# Fitting a nanobody to RraB

A phenylalanine on a loop near the end of the chain marks this site on the ribonuclease E inhibitor RraB, from Alphaproteobacteria. Beside it lie strands rich in aspartate. The binder is a 118-residue nanobody. All structures and binding outcomes here are computed predictions, not measurements.

Target sequence: MSLYDENEEVLRRMAAAGDDLGRPRPMDFSHLFPTREGAIAFARRVDAEGFTPVVRPYDKPGLPFDVTVTTAPMLPTCANVTATEQRLATLAAEQGGRPDGWGCFEA

Starting nanobody: QVQLQESGGGLVQAGGSLRLSCAASAALSSFKVMGWYRQAPGKERAAAAAASVAGTTYAADSVKGRFTISRDNAKNTVYLQMNSLKPEDTAVYYCAATRDWFGPFDYWGQGTQVTVSS

Predicted complex (target, then binder):
């Protein structure tokens, strides 16, 4: 199943639960890193692009650093979510990181 | 096994304030979302406020502007500051946490009673 298809299913479940997906909201995208230096470098990079990163320790052997990135309010269309997730995954990979899911609250 | 322990409930007059605490037995960064649910007598448990690991927050319309959720990672503790309390806020308040963005909440505290008298 493609990333687009996975995100589409998540968004369908959100809408079915009553979330009005026509309302913009901040969205959080998580990433895990093997080193603190890589996490910090990724955080600086995405901060420069207008995202808000938070670097935290994470309880996972081999990937003990989390950088969760919050967007400005955005429409949670499948295209927008997937494009954002892919962009951030590419930037994370440059620092040895990988995506660890995304979330948002209903608006 | 993760344990969540609430404290800070009690009896307060309408218009007053309370601060609830939820101590976790694991680092708060282990969870994608932590929050507070409440259950009034005869009602279903409902979300009152929540925060993501990144600090994004949610508050139900009924408490927006009055309740503030915060985290202290050094103490593994999540707080709910409740201001301008109303009799309608009377409920058992539960701390909850999940490791997954879209999964059900995996961990629940035992609950703490908040009673707001008129």
């Amino acid at each position: 199943m493609s990333l687009y298809d996975e995100n589409e299913e998540v968004l369908r479940r959100m809408a079915a639960a009553g979330d009005d997906l026509g309302r913009p909201r901040p969205m959080d995208f998580s990433h895990l890193f093997p080193t603190r230096e890589g996490a910090i470098a990724f955080a600086r990079r995405v901060d420069a692009e207008g995202f808000t990163p938070v670097v935290r320790p994470y309880d996972k052997p081999g990937l003990p650093f989390d950088v969760t990135v919050t967007t400005a309010p955005m429409l949670p269309t499948c295209a927008n979510v997937t494009a954002t997730e892919q962009r951030l995954a590419t930037l994370a990979a440059e620092q040895g990181g990988r995506p660890d899911g995304w979330g948002c609250f209903e608006a | 096994q993760v344990q969540l322990q609430e404290s800070g409930g009690g009896l307060v007059q309408a218009g007053g304030s309370l601060r609830l605490s939820c101590a976790a037995s694991a680092a708060l960064s282990s969870f994608k979302v932590m929050g507070w649910y409440r259950q009034a007598p005869g009602k279903e448990r409902a979300a009152a406020a929540a925060a993501s690991v990144a600090g994004t927050t949610y508050a139900a319309d009924s408490v927006k502007g009055r309740f503030t959720i915060s985290r202290d990672n050094a103490k593994n503790t999540v707080y709910l500051q409740m201001n301008s309390l109303k009799p309608e806020d009377t409920a058992v308040y539960y701390c909850a946490a999940t490791r997954d963005w879209f999964g059900p909440f995996d961990y629940w505290g035992q609950g703490t009673q908040v009673t707001v008298s008129s």

Numbering runs sequentially along each chain, without an antibody scheme. Substitutions are always in the binder. Each trial is compared with the template, the best design so far, and its substitutions are kept only if it becomes the new template.

## Trial 1: Ala51→Phe

Q: Binder Ala51, in CDR2, only grazes target Phe105. What does an aromatic ring do here?

A: Predicted binding is weaker. The ring gets no more contact than alanine did, while binder Ser29 and Val53 lose hydrogen bonds to target Pro57 and Arg56, respectively. The bulk probably shifts the loops.

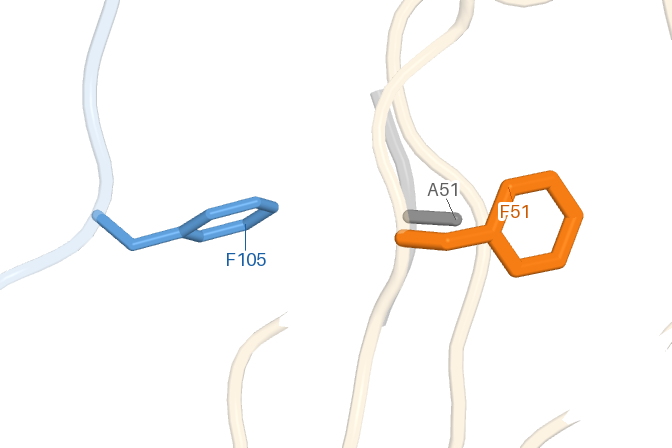
Ala51→Phe beside target Phe105, with the old side chain gray, the new one orange and target residues blue. These views use one predicted model apiece and draw its polar contacts as dashes; the text goes by what most predictions agree on, which may be fewer bonds.

## Trial 2: Ser30→Asn

Q: Binder Ser30, in CDR1, has no steady partner. How does asparagine compare?

A: Predicted binding is stronger, and this becomes the template. Asn30 lies against target Asp59 and hydrogen-bonds to its backbone, while binder Arg99 gains a hydrogen bond to target Tyr58. The longer, neutral amide seems to reach a loop that serine cannot.

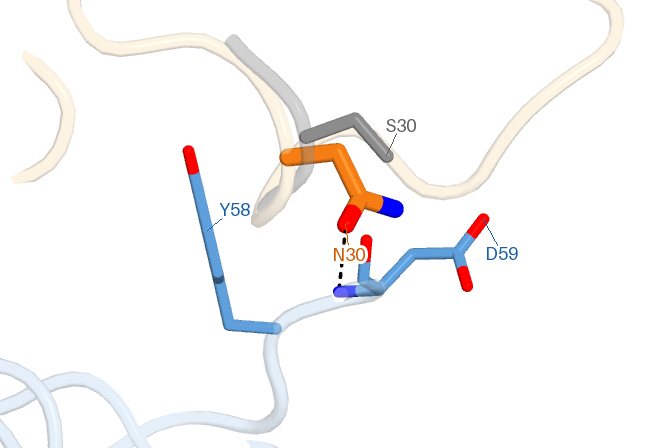
Ser30→Asn with target Tyr58 and Asp59.

## Trial 3: Ser52→Arg/Thr57→Ile

Q: In CDR2, Ser52 hydrogen-bonds to target Asp28 and touches target Phe105, which binder Thr57 only brushes. What follows from changing both?

A: The variant is far inferior by the score, and no reliable pose emerges. Arginine may crowd a space suited to serine, or isoleucine may disturb the strand; the trial cannot separate them.

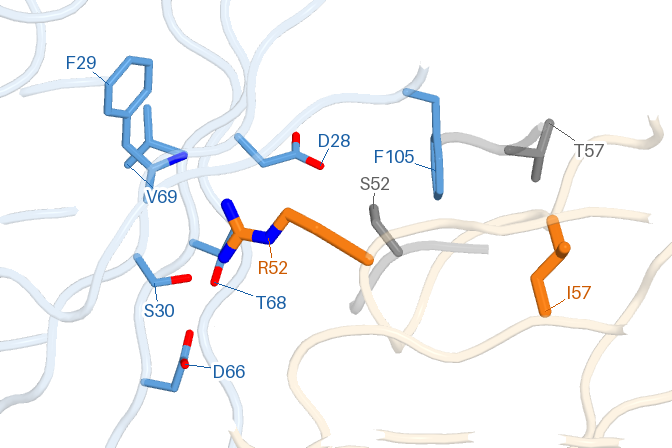
Ser52→Arg/Thr57→Ile laid onto the template's pose, near target Asp28, Thr68 and Phe105.

## Trial 4: Ser52→Pro/Arg99→Tyr

Q: Binder Ser52 bonds to target Asp28, and CDR3's Arg99 bonds to target Tyr58 and the Asp59 backbone. Can proline and tyrosine stand in?

A: Predicted binding is much weaker. Pro52 still meets target Phe105 but has no hydroxyl for Asp28, and binder Thr56 loses that partner too. Tyr99 makes no lasting contact. Losing polar anchors in separate loops is the likely cost.

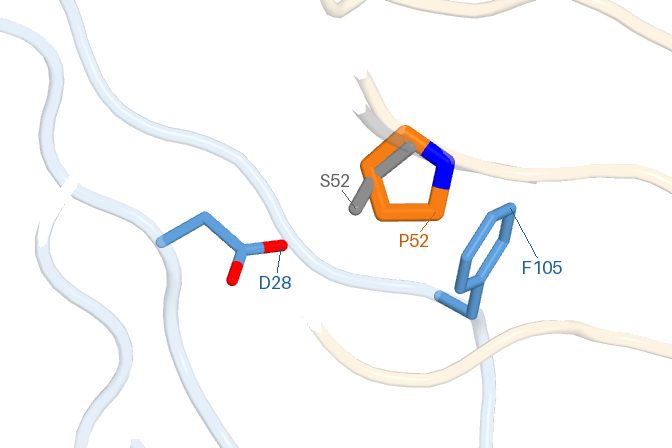
Ser52→Pro with target Asp28 and Phe105.

## Trial 5: Ala54→Pro/Tyr58→Leu

Q: Binder Ala54, in the CDR2 turn, rests on target Thr68, and binder Tyr58 covers target Phe105 and Glu106. How do proline and leucine fare?

A: They are far inferior by the score, and the complex has no dependable pose. Proline could distort the turn, though leucine may share the blame.

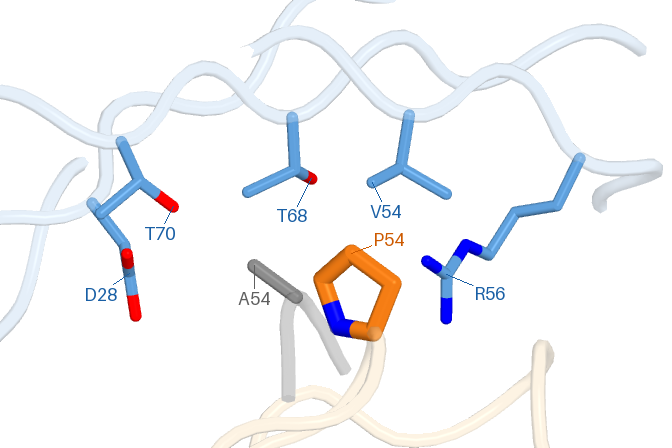
Ala54→Pro laid onto the template's pose, near target Val54, Arg56 and Thr68.

## Trial 6: Val53→Ile/Thr56→Ser

Q: In CDR2, Val53 contacts target Arg56 and Thr68, while Thr56 bonds to target Asp28 and touches Phe105. Does adding one carbon and removing another matter?

A: Predicted binding weakens. Ile53 keeps valine's contacts, but Ser56 loses the Asp28 bond despite having a hydroxyl. Threonine's methyl may help orient that group, although neither substitution is tested alone.

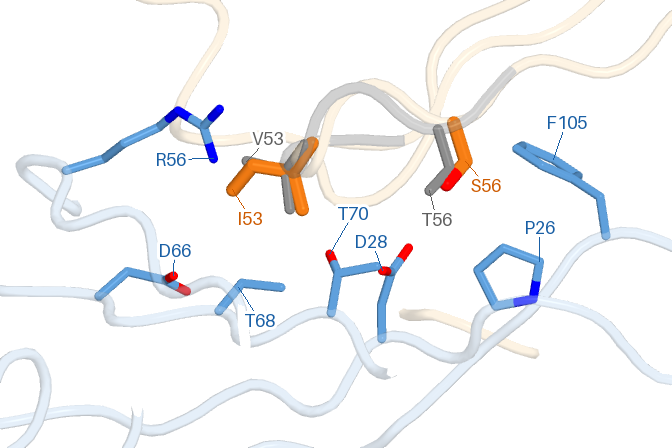
Val53→Ile/Thr56→Ser with target Asp28, Arg56, Thr68 and Phe105.

## Trial 7: Asn30→Ser/Lys32→Arg

Q: In CDR1, Asn30 holds target Asp59, while Lys32 touches target Ser30 and forms a salt bridge with target Asp100. What do serine and arginine bring?

A: The pair is inferior by the score. Arg32 bridges target Asp66 and Asp100 but comes near the like-charged target Arg56. Serine gives up Asp59, undoing trial 2, and arginine apparently cannot compensate.

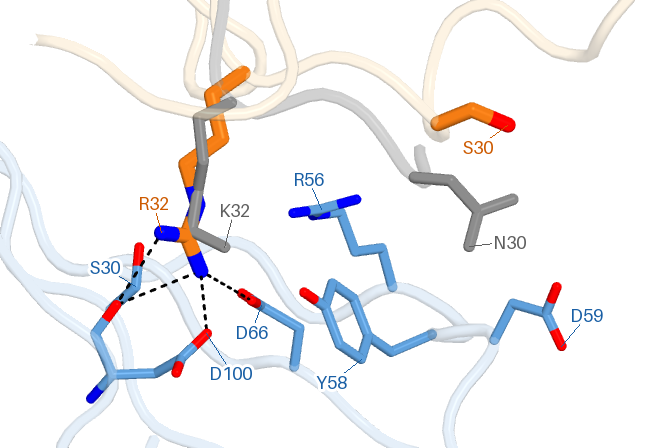
Asn30→Ser/Lys32→Arg with target Arg56, Asp59, Asp66 and Asp100.

## Trial 8: Val33→Trp/Ala51→Tyr

Q: CDR1's Val33 leans on target Phe105, and binder Ala51 just reaches it. What happens with aromatics at both?

A: Predicted binding is far weaker. Trp33 extends to target Cys104, but Tyr51 finds no partner and binder Ser52 loses Phe105. The rings plausibly displace their neighbours, in line with trial 1.

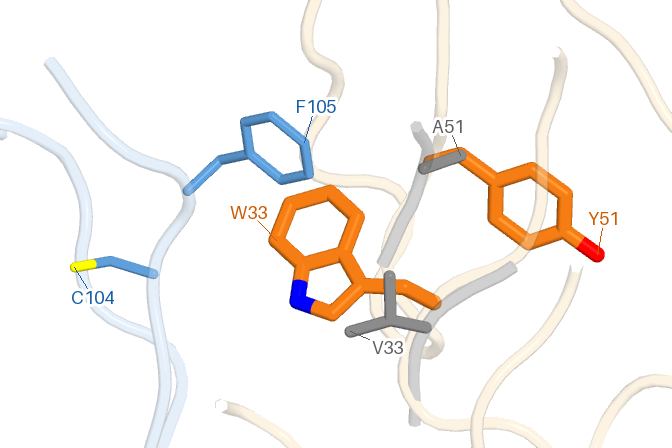
Val33→Trp/Ala51→Tyr with target Cys104 and Phe105.

## Trial 9: Tyr58→Gly/Phe102→Asn

Q: Binder Tyr58 lies over target Phe105 and Glu106, and CDR3's Phe102 meets target Val10, Met14, Trp102 and Gly103. What does removing both rings do?

A: The variant is superior by the score and becomes the template. Asn102 keeps Val10 and hydrogen-bonds to the backbone of target Trp102. Gly58 hardly contacts the target, but framework Lys64 now bonds to the backbone of target Ala107. Glycine may let the target's tail approach, and the amide suits an exposed backbone. Credit cannot be divided between them.

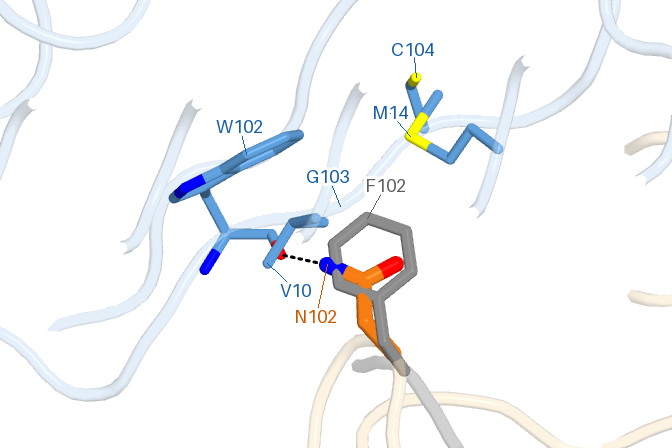
Phe102→Asn with target Val10, Met14, Trp102 and Gly103.

## Trial 10: Lys32→Arg/Val33→Trp

Q: Binder Lys32 now bridges target Asp66 and Asp100 and bonds to target Tyr58, while binder Val33 touches target Phe105. How do larger residues perform?

A: Predicted binding is weaker. Arg32 preserves the salt bridges and Trp33 adds target Cys104, yet binder Ser52 and Thr56 slip off Phe105. Tryptophan may be pushing CDR2 aside, since Ser52 loses the same contact in trial 8.

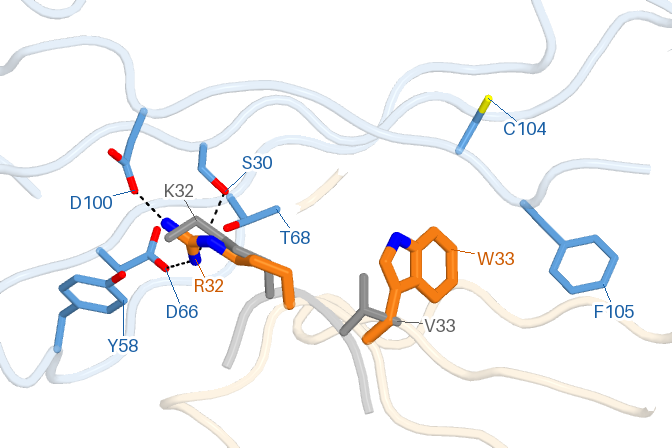
Lys32→Arg/Val33→Trp with target Asp66, Asp100, Cys104 and Phe105.

## Trial 11: Asn30→Glu/Gly58→Leu

Q: Binder Asn30 bonds to the backbone of target Asp59, and binder Gly58 skims target Phe105. What comes of an acid and a leucine?

A: Much weaker predicted binding. Glu30 loses the bond and sets its negative charge beside Asp59, a likely repulsion. Leu58 reaches Phe105, but binder Lys64 lets go of target Ala107.

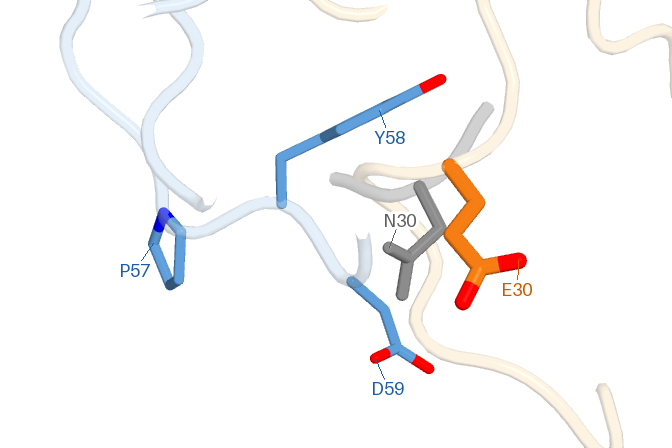
Asn30→Glu with target Pro57, Tyr58 and Asp59.

## Trial 12: Val33→Phe/Asn102→Ser

Q: Binder Val33 meets target Phe105, and binder Asn102 engages target Val10 and the Trp102 backbone. How do phenylalanine and serine compare?

A: By the score, they are far inferior. Phe33 gains no new partner, and Ser102 loses steady contact altogether. Serine is probably too short, though the added ring may also contribute.

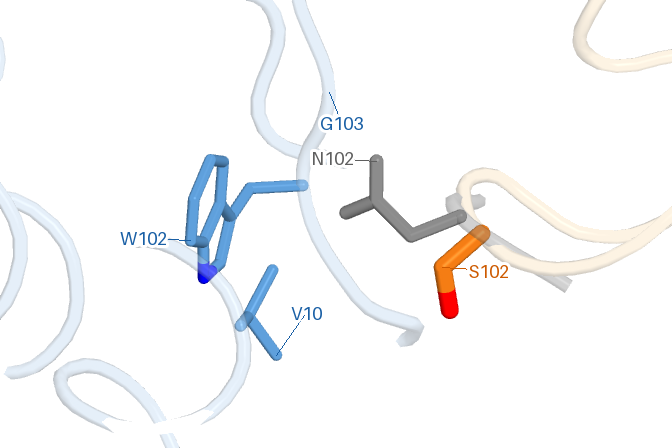
Asn102→Ser with target Val10, Trp102 and Gly103.

## Trial 13: Asp100→Glu/Phe105→Pro

Q: The binder's own Asp100 and Phe105, both in CDR3, make no steady contact with the target. Does replacing them change anything?

A: Predicted binding is stronger, making this the template. Neither new residue holds the target, but binder Arg99 trades its backbone bond with target Asp59 for a salt bridge, and binder Asn30 settles against Asp59 again. A change in CDR3's shape is plausible, though direct contacts do not explain the gain.

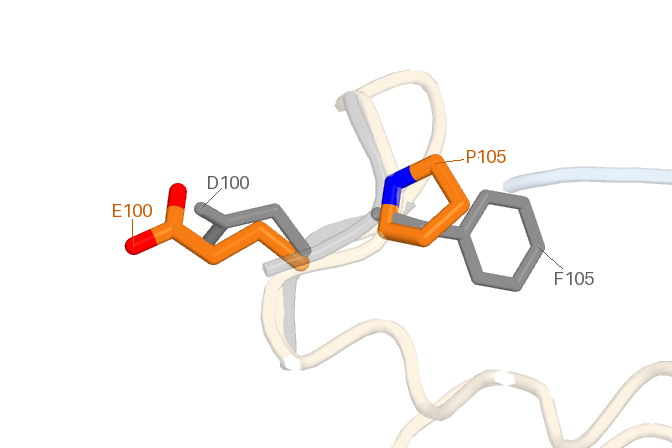
Asp100→Glu/Phe105→Pro, with no target residue close enough to be drawn.

## Trial 14: Lys32→Ser/Ala51→Ser

Q: Binder Lys32 pairs with target Asp66 and Asp100, while binder Ala51 sits at the fringe of target Phe105. What do two serines do?

A: The result is far inferior by the score. Ser32 contacts nothing steadily, and Ser51 stays as marginal as alanine. The missing salt bridges are the likeliest cause.

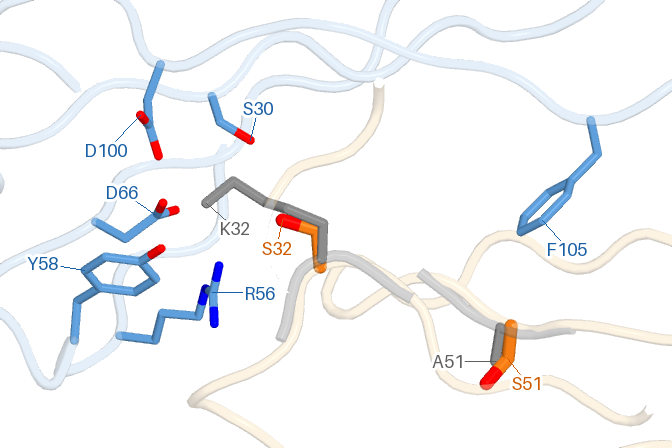
Lys32→Ser/Ala51→Ser with target Asp66, Asp100 and Phe105.

## Trial 15: Lys32→His/Thr56→Ile

Q: Binder Lys32 serves the same aspartates, and binder Thr56 bonds to target Asp28 while touching Thr70 and Phe105. How do histidine and isoleucine fit?

A: Predicted binding becomes far weaker. His32 bonds to target Ser30 and touches target Tyr58 but forms no salt bridge. Ile56 adds target Pro26 yet cannot hydrogen-bond to Asp28. Extra packing seems a poor trade for polar pairing.

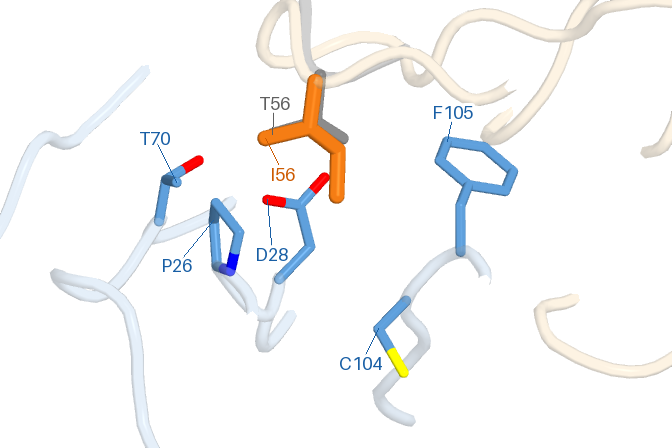
Thr56→Ile with target Pro26, Asp28, Thr70 and Phe105.

## Trial 16: Lys32→Glu/Thr57→Ile

Q: Binder Lys32 faces target Asp66 and Asp100, and binder Thr57 lightly brushes target Phe105. What follows from glutamate and isoleucine?

A: The design is far inferior by the score, with no trustworthy pose. Glutamate would be expected to repel the aspartates. However, Ile57 also accompanies the uncertain pose of trial 3, so it may contribute.

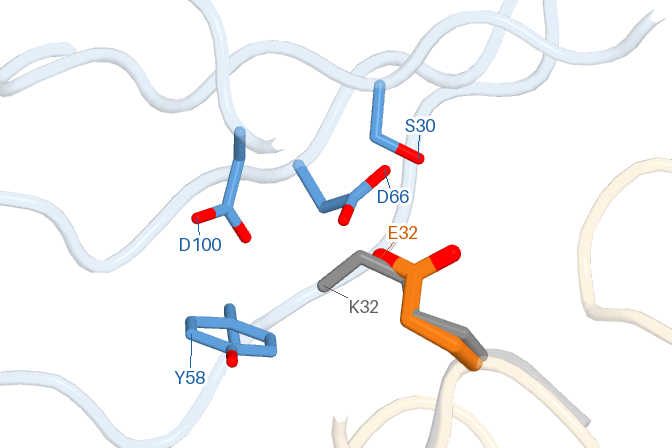
Lys32→Glu laid onto the template's pose, near target Ser30, Tyr58, Asp66 and Asp100.

## Trial 17: Ser52→Arg/Gly58→Glu

Q: Binder Ser52 bonds to target Asp28, and binder Gly58 lies at the edge of target Phe105. What happens when both gain a charge?

A: Predicted binding is much weaker. Arg52 does form a salt bridge with Asp28, and Glu58 reaches Phe105. But binder Lys32 loses target Asp66 and binder Val33 loses Phe105, suggesting that the long side chains unseat CDR1.

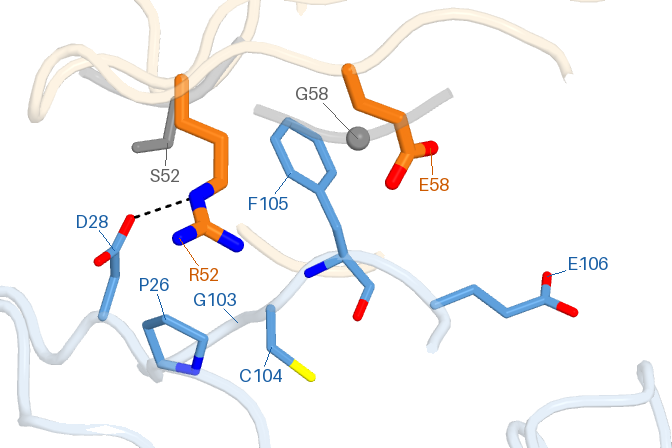
Ser52→Arg/Gly58→Glu with target Asp28, Cys104, Phe105 and Glu106.

## Trial 18: Lys32→Asn/Val33→Leu

Q: Binder Lys32 bridges target Asp66 and Asp100, and binder Val33 rests against target Phe105. Can an amide and a leucine serve?

A: They are inferior by the score. Leu33 keeps Phe105, while Asn32 exchanges the salt bridges for a hydrogen bond to target Arg56. That bond may offset part of the lost attraction.

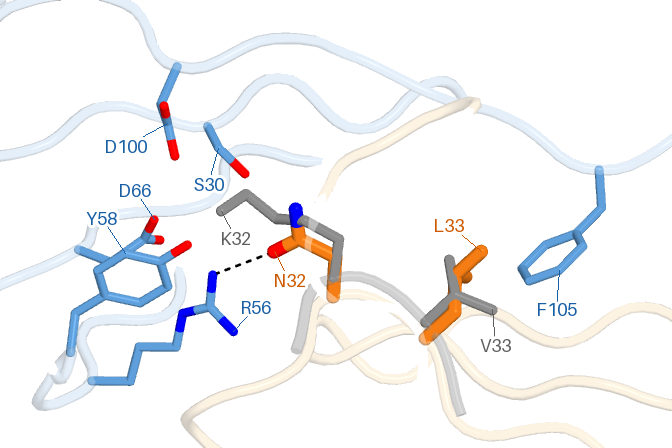
Lys32→Asn/Val33→Leu with target Arg56, Asp66, Asp100 and Phe105.

## The resulting design

The best design comes from trial 13 and carries Ser30→Asn/Tyr58→Gly/Asp100→Glu/Phe102→Asn/Phe105→Pro. Its predicted binding is far stronger than the starting nanobody's, and its interface is modelled with confidence.

Final nanobody: QVQLQESGGGLVQAGGSLRLSCAASAALSNFKVMGWYRQAPGKERAAAAAASVAGTTGAADSVKGRFTISRDNAKNTVYLQMNSLKPEDTAVYYCAATREWNGPPDYWGQGTQVTVSS

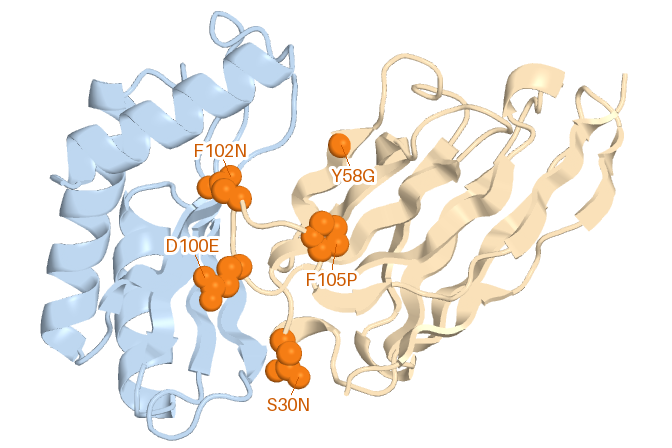
The whole final complex, with the target pale blue, the binder pale orange and side chains that differ from the start as orange spheres.

## What this target wants

The predictions favor matched polar partners for the target's aspartates. Binder Lys32 supplies a long, positive side chain to target Asp66 and Asp100. Binder Ser52 and Thr56 offer small hydroxyl-bearing side chains to target Asp28. Binder Asn30 and Arg99 hold target Asp59 with a neutral amide and a positive charge.

Around target Phe105, they favor compact residues: binder Val33, Ala50 and Ala51, with Gly58 apparently leaving room for Lys64 to reach the target's tail. Binder Val53 and Ala54 cover target Thr68. In CDR3, Trp101, never varied, lies along target Gly101 to Gly103, Asn102 bonds to the backbone there, and Glu100 and Pro105 may help shape the loop.

The predictions argue against acids at binder positions 30 and 32, loss of the charge at 32, bulk at 33, 51 and 52, and proline in the CDR2 turn. Most of these warnings come from paired substitutions, so individual blame remains an inference.